# Nanobody variants against a Capnocytophaga inhibitor I9 domain-containing protein

The target is an inhibitor I9 domain-containing protein from Capnocytophaga.

Target sequence: MNKFFLISIGLMLFSCKTLQKKVEQRDTDTLILLYEAATPTASLKKEFAKYGAEILYEYKNINGFAIRIPKEKSLEQAKTHFSKVKGVLSVEKDEKVEINQ

Starting nanobody, numbered sequentially: QVQLVESGGGLVQAGGSLRLSCAASGFTVSRYLNGWYRQAPGKQRELVAAITSSGTANYADFVEGRFTISRGNAKNTVYLQMNSLSVEDTAVYYCATLRLISERPLEVYWGQGTQVTVSS

Backbone model:
């Protein structure tokens, strides 16, 4: 009885550890987009709207936007899509940041 | 404290080269998006080059292959190598680090700037 019970517990622990290692808990629905200063921001906002992306923040002083991608769309595909938009220089995924002093 | 300090600016003749450095303290530059910006008198600050946390570099069209952004791993420093300089490159150059904190506005850290003056 004890041997069978111990074996069952061991198998469940291995399965959980394996799956957890593959999953990194990040808030990754956001892209940071930097644009060339000459780019009309109105044209970029139209592209965001067509894609269904939500503008979270507009950072005029760095020529940038933070945009949220709809959950039904791939963040990686969205990054590729916006990297091809005229006037866009850089698209980077949002990453959780550890706060250091 | 988080700090960025630029150096390497100065006076240079057209066709010359400069290497700008941006030394960071209080954080690790390779974890974030880093950029070089410039501002000429009477003009808006404009993105020159950016390097992502994965090391991908991107440049404004006006750079035309003349500049290279890079990072020094051991020195926690972002560089801008500037070659074939022309008078139109005269500006104050600023480095920036862009920190995204989940569900909060993007935090932007700026250096104080370094003057680049290209003489004909």
């Amino acid at each position: 009885m004890n041997k069978f019970f111990l074996i069952s517990i061991g198998l469940m622990l291995f399965s959980c550890k394996t799956l957890q290692k593959k999953v990194e808990q990040r808030d990754t629905d956001t892209l940071i987009l930097l644009y060339e200063a000459a780019t009309p921001t109105a044209s970029l906002k139209k592209e965001f709207a067509k894609y269904g992306a939500e503008i979270l923040y507009e950072y005029k002083n760095i020529n940038g936007f933070a945009i949220r991608i709809p959950k039904e769309k791939s963040l990686e595909q969205a990054k590729t899509h916006f990297s091809k938009v005229k006037g866009v220089l850089s698209v980077e995924k949002d990453e959780k940041v550890e706060i250091n002093q | 404290q988080v700090q960025l300090v630029e150096s390497g600016g100065g006076l240079v003749q057209a066709g010359g080269s400069l290497r700008l450095s941006c030394a960071a303290s209080g954080f690790t530059v390779s974890r974030y998006l880093n950029g070089w910006y410039r501002q000429a008198p009477g003009k808006q600050r404009e993105l020159v080059a950016a390097i992502t946390s994965s090391g991908t570099a991107n440049y404004a069209d006006f750079v035309e292959g003349r500049f290279t952004i890079s990072r020094g791993n051991a020195k926690n420093t972002v560089y801008l190598q500037m070659n074939s300089l022309s008078v139109e490159d005269t500006a104050v150059y600023y480095c920036a680090t862009l920190r995204l904190i989940s569900e909060r506005p993007l935090e932007v850290y700026w250096g104080q700037g370094t003057q680049v003056t290209v003489s004909s």

All structures and binding changes here are computational predictions, not experimental observations.

## Y32N, L98I and L106V

Problem: Is binding diminished in the Y32N, L98I, L106V variant?

Solution: No, predicted binding is enhanced, and this variant becomes the current lead. In CDR3, I98 still packs against target L34 and I62, while V106 keeps target I32 and Y59, including a backbone hydrogen bond to Y59. In CDR1, N32 only grazes target V97, where tyrosine packed. These contacts do not explain the gain.

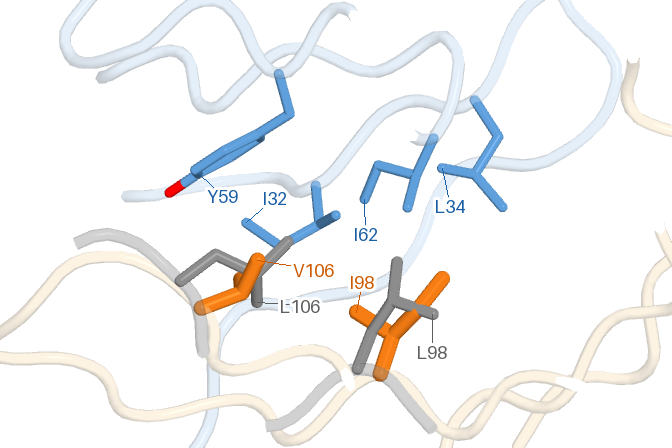
L106V and L98I, with old side chains gray, new ones orange and target I32, L34, Y59 and I62 blue. The close-ups each come from a single predicted structure, whose polar contacts are dashed; the description keeps to bonds found in a majority of the models.

## T28I, L100F and E103G

Problem: Do T28I, L100F and E103G undermine what the current lead does well?

Solution: No, they build on its predicted binding and are carried forward. In CDR3, F100 keeps leucine's contacts with target I32 and D94 and adds E92 and K93, though a backbone hydrogen bond to V97 goes. E103G removes a negative charge near target D94, which the glycine brushes. Broader packing and less repulsion may both help. CDR1 position 28 makes no lasting contact either way.

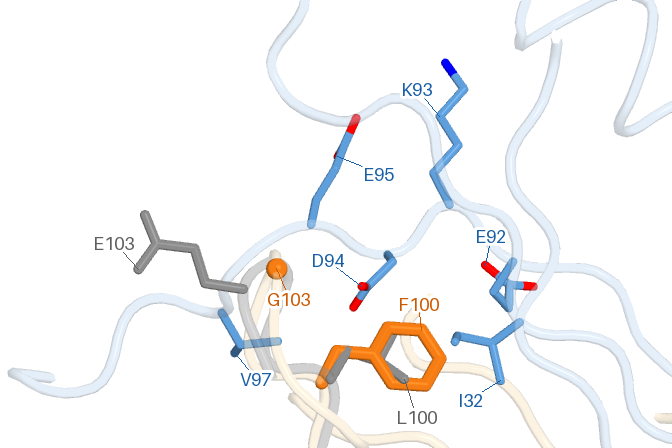
L100F and E103G with target I32, E92, K93 and D94.

## R31Q and G103A

Problem: Does the R31Q, G103A variant outperform the current lead?

Solution: No, its modelled binding is far weaker. CDR1 residue 31 trades packing against target Q101 for a light touch on N100. Binder A103 gains a backbone hydrogen bond to target Y57, but contacts with target N63, L34 and E92 disappear elsewhere, perhaps outweighing it.

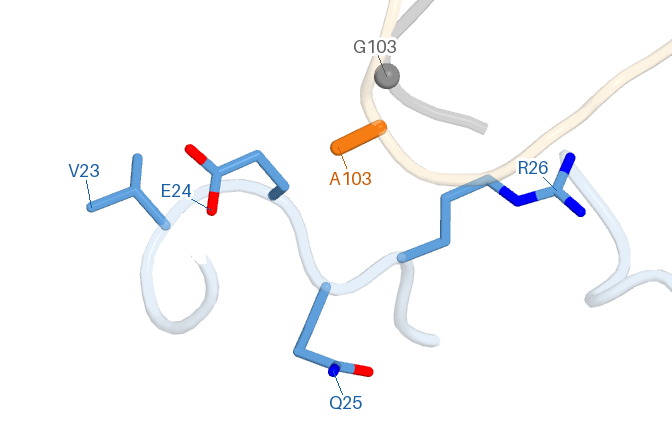
G103A with target V23, E24, Q25 and R26.

## L33F and P105R

Problem: What do L33F and P105R do to affinity?

Solution: They sharply lower predicted affinity. In CDR1, F33 keeps target L34 and adds E92, but CDR3's R105 only skims target Y57 and Y59, where proline nestled. The binder shifts and loses its hydrogen bond to target N63. Extra bulk at 33 or the loss of proline's rigidity could be responsible.

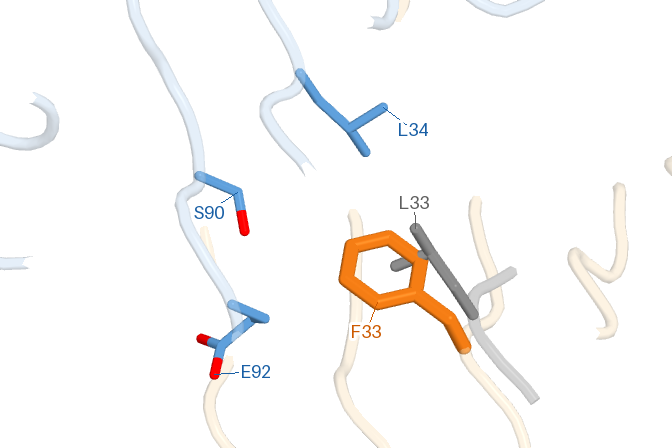
L33F with target L34, S90 and E92.

## L33I, P105F and V106R

Problem: Do L33I, P105F and V106R hurt or help binding?

Solution: They hurt predicted binding badly. Binder residue 33 leaves target L34 for I32 and E92, and F105 loses both target tyrosines. Binder R106 forms a salt bridge with target D94 but gives up I32 packing and the backbone bond to Y59. The binder shifts, and the new charge pair apparently cannot compensate.

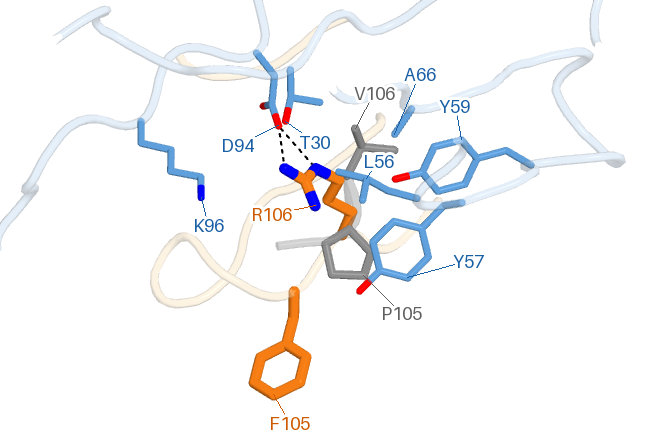
V106R and P105F with target Y57, Y59 and D94.

## R31N and V106I

Problem: Is binding diminished in the R31N, V106I variant?

Solution: Yes, predicted binding is greatly diminished. Binder N31 only grazes target V97 and Q101, whereas arginine rested against Q101. Binder I106 keeps valine's contacts and adds target I62, while binder I28 picks up Q101. The contacts leave so large a drop unexplained.

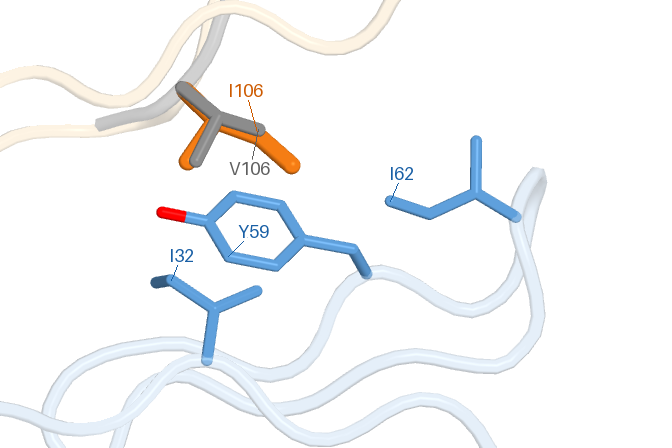
V106I with target I32, Y59 and I62.

## I28P, R31N and I98L

Problem: Do I28P, R31N and I98L undermine the current lead?

Solution: Yes, they severely undermine its computed binding. Binder position 28 stays out of contact, and residue 31 loses target Q101. Binder L98 keeps target I62 but lets go of L34. Thinner hydrophobic packing or a proline constraint on CDR1 might matter, but neither is tested alone.

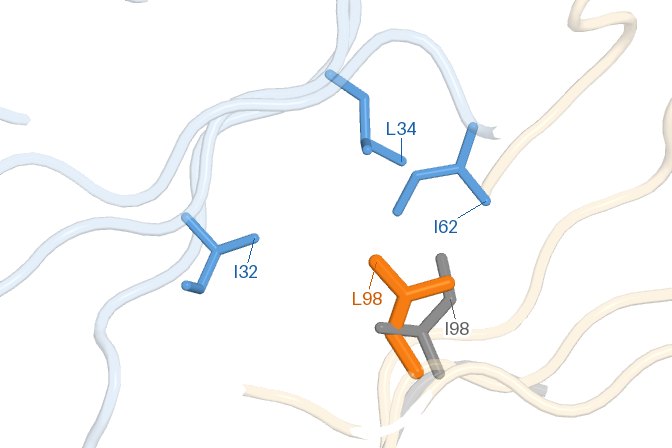
I98L with target I32, L34 and I62.

## F100H and G103N

Problem: Does the F100H, G103N variant outperform the current lead?

Solution: No, it is predicted to underperform. Binder H100 hydrogen-bonds to target D94 and the E95 backbone but loses phenylalanine's packing against I32, E92 and K93. Binder N103 loses glycine's faint touch on target D94. Broad packing may be worth more here than added polar bonds.

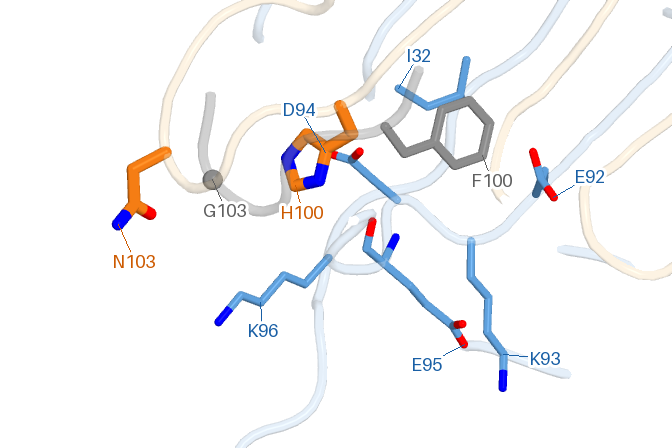
F100H and G103N with target I32, E92, K93, D94 and E95.

## T52K, N58L and I98L

Problem: What do T52K, N58L and I98L do to affinity?

Solution: They lower computed affinity. In CDR2, K52 adds a salt bridge to its contact with target E92, and L58 extends from target L89 to S90. Binder L98 keeps both of isoleucine's partners, while F100 loses target K93. These mostly favorable-looking changes do not account for the decline.

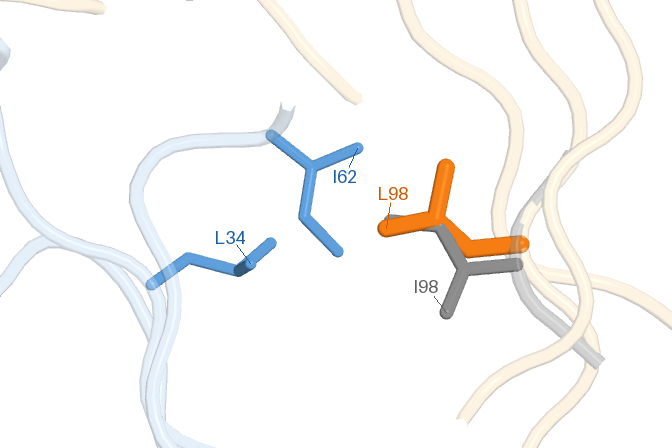
I98L with target L34 and I62.

## R31Y, I98Y and R99V

Problem: Do R31Y, I98Y and R99V hurt or help binding?

Solution: They greatly hurt modelled binding. Binder Y31 loses target Q101 and merely brushes V97. In CDR3, Y98 retains target L34 and I62, and V99 packs against target I99, which arginine hardly reached. Tyrosine may be too large or polar for the aliphatic patch beneath position 98, though any of the replacements could contribute.

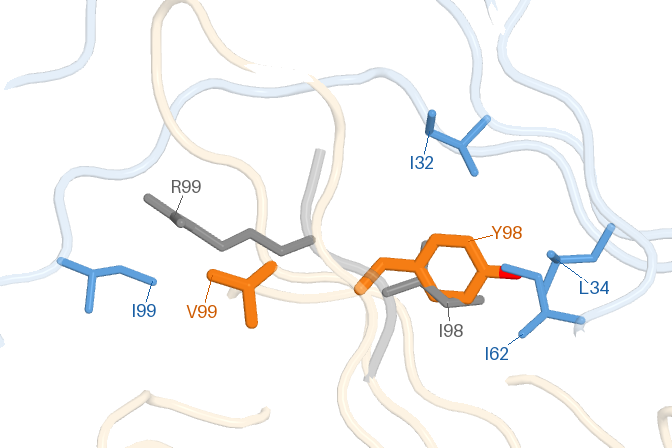
I98Y and R99V with target I32, L34, I62 and I99, the old binder overlaid on the new pose.

## R31M, I101R and P105L

Problem: Is binding diminished in the R31M, I101R, P105L variant?

Solution: Yes, predicted binding falls steeply. Binder M31 loses target Q101, CDR3's R101 loses a slight contact with target D94, and L105 only skims the target tyrosines that proline covered. Binder R104 also comes near target R68, possibly adding repulsion to the looser fit.

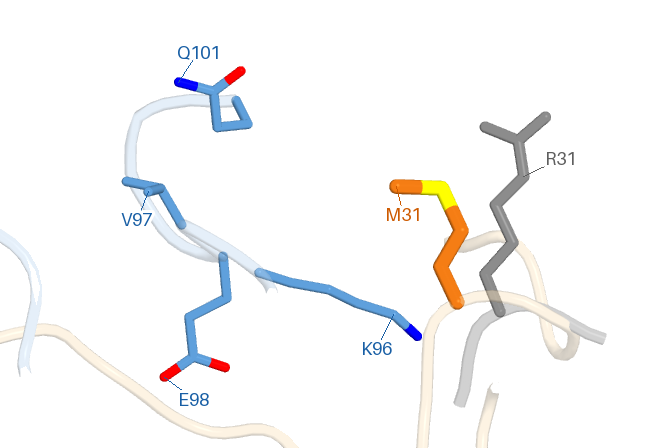
R31M with target K96, V97, E98 and Q101.

## R31N and I101L

Problem: Do R31N and I101L undermine the current lead?

Solution: No, they improve predicted binding, and this variant becomes the current lead. Where isoleucine only grazed target D94, binder L101 bonds to it through the backbone and packs against K96. Neighboring binder residues gain hydrogen bonds too: R99 and F100 to the target V97 backbone, and S102 to D94.

Binder N31 trades target Q101 for light contacts with V97 and N100. Since R31N also appears in two much poorer variants, a CDR3 better seated by I101L is the likelier explanation, though that replacement is not isolated.

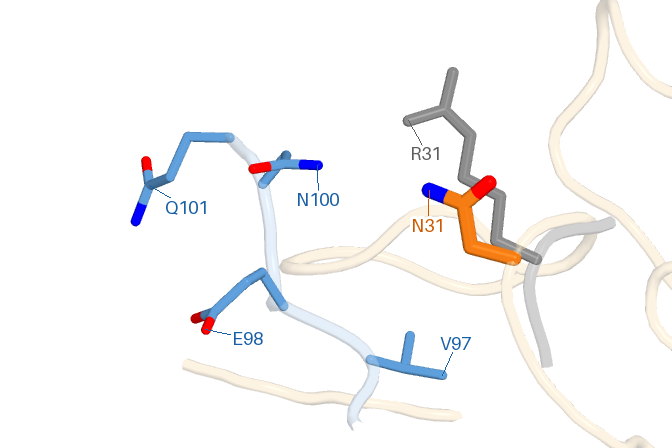
R31N with target V97, E98, N100 and Q101.

## N31I, F100V and V106Y

Problem: Does the N31I, F100V, V106Y variant outperform the current lead?

Solution: No, it is predicted to underperform by a wide margin. Binder I31 loses asparagine's light contacts, and the smaller V100 gives up target E92, K93 and the V97 backbone bond. Binder Y106 loses target I32 and the backbone bond to Y59. The binder shifts, suggesting that side-chain size matters at these CDR3 positions.

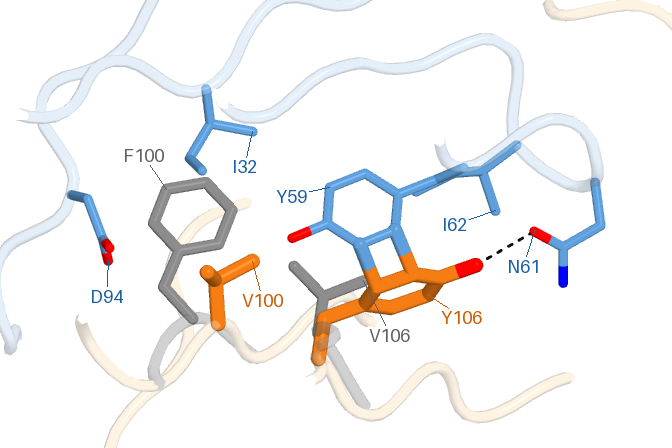
F100V and V106Y with target I32, Y59 and D94, the old binder overlaid on the new pose.

## Y59F and G103F

Problem: What do the binder replacements Y59F and G103F do to affinity?

Solution: They lower expected affinity drastically. CDR2 position 59 remains marginal, brushing target L89 and now E36. In the current lead, G103 makes backbone hydrogen bonds to target Y57 and D94; F103 makes no lasting contact, and binder R99 loses target V97 and I99. The loop may need glycine's small size and flexibility.

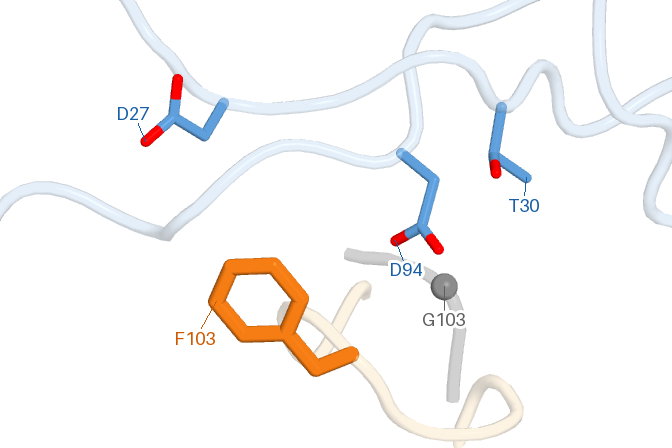
G103F with target D27, T30 and D94.

## N31S, L33F and P105M

Problem: Do N31S, L33F and P105M hurt or help binding?

Solution: They hurt predicted binding severely. In the current lead, N31 lightly touches the target, L33 rests on target L34, and P105 on target Y57. The variant cannot be placed reliably, so its contacts are unknown and offer no explanation.

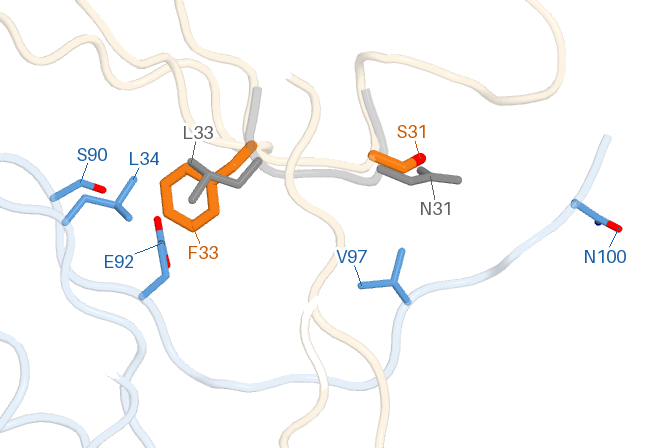
L33F and N31S with target L34, S90, E92, V97 and N100.

## V106W and V108L

Problem: Is binding diminished in the V106W, V108L variant?

Solution: Yes, modelled binding is much diminished. Binder W106 spreads beyond target I32 and Y59 to I62, G64, F65 and A66, but loses the backbone bond to Y59. CDR3's L108 keeps target I62. Other CDR3 contacts with target Y57, K93 and K96 vanish, suggesting that the added bulk unseats the loop.

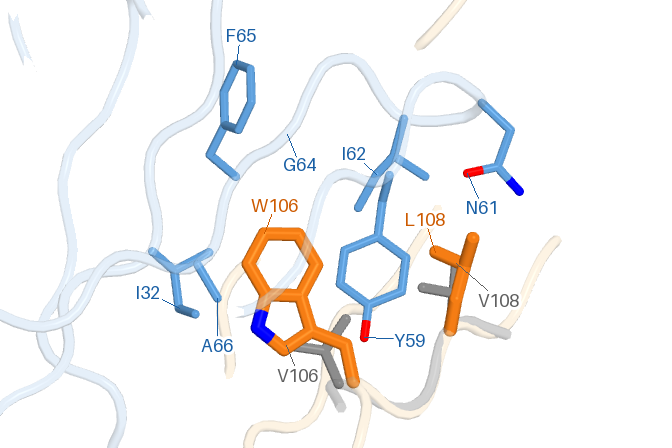
V106W and V108L with target I32, Y59, I62, G64, F65 and A66.

## The resulting design

The best design overall is the R31N, I101L variant, which also carries T28I, Y32N, L98I, L100F, E103G and L106V. Its predicted binding is far better than the starting nanobody's, and its interface is modelled with confidence.

Final sequence: QVQLVESGGGLVQAGGSLRLSCAASGFIVSNNLNGWYRQAPGKQRELVAAITSSGTANYADFVEGRFTISRGNAKNTVYLQMNSLSVEDTAVYYCATIRFLSGRPVEVYWGQGTQVTVSS

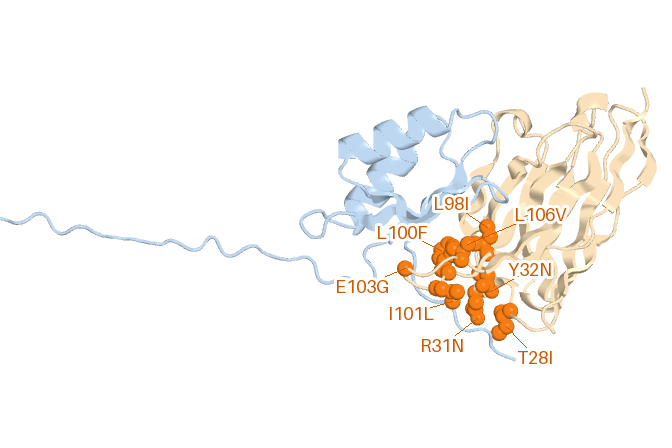
The final complex, with the target pale blue, the binder pale orange and side chains that differ from the start as orange spheres.

## What this target wants from a binder

The predictions favor compact hydrophobic side chains over target I32, L34, Y59 and I62, supplied by binder L33, I98, V106 and V108. Framework Y37, L47 and W110 and CDR2's N58 extend that surface across target I62, N63 and L89.

They also favor a CDR3 that hydrogen-bonds through its backbone to target Y57, Y59, D94 and V97. The best loop has an aromatic F100, a leucine at 101, a flexible G103 and a rigid P105.

Because replacements come in groups, individual blame is uncertain. Still, the predictions argue against enlarging binder positions 103 or 106, replacing L33, F100 or P105, and gaining salt bridges or extra packing at the expense of the loop's backbone hydrogen bonds.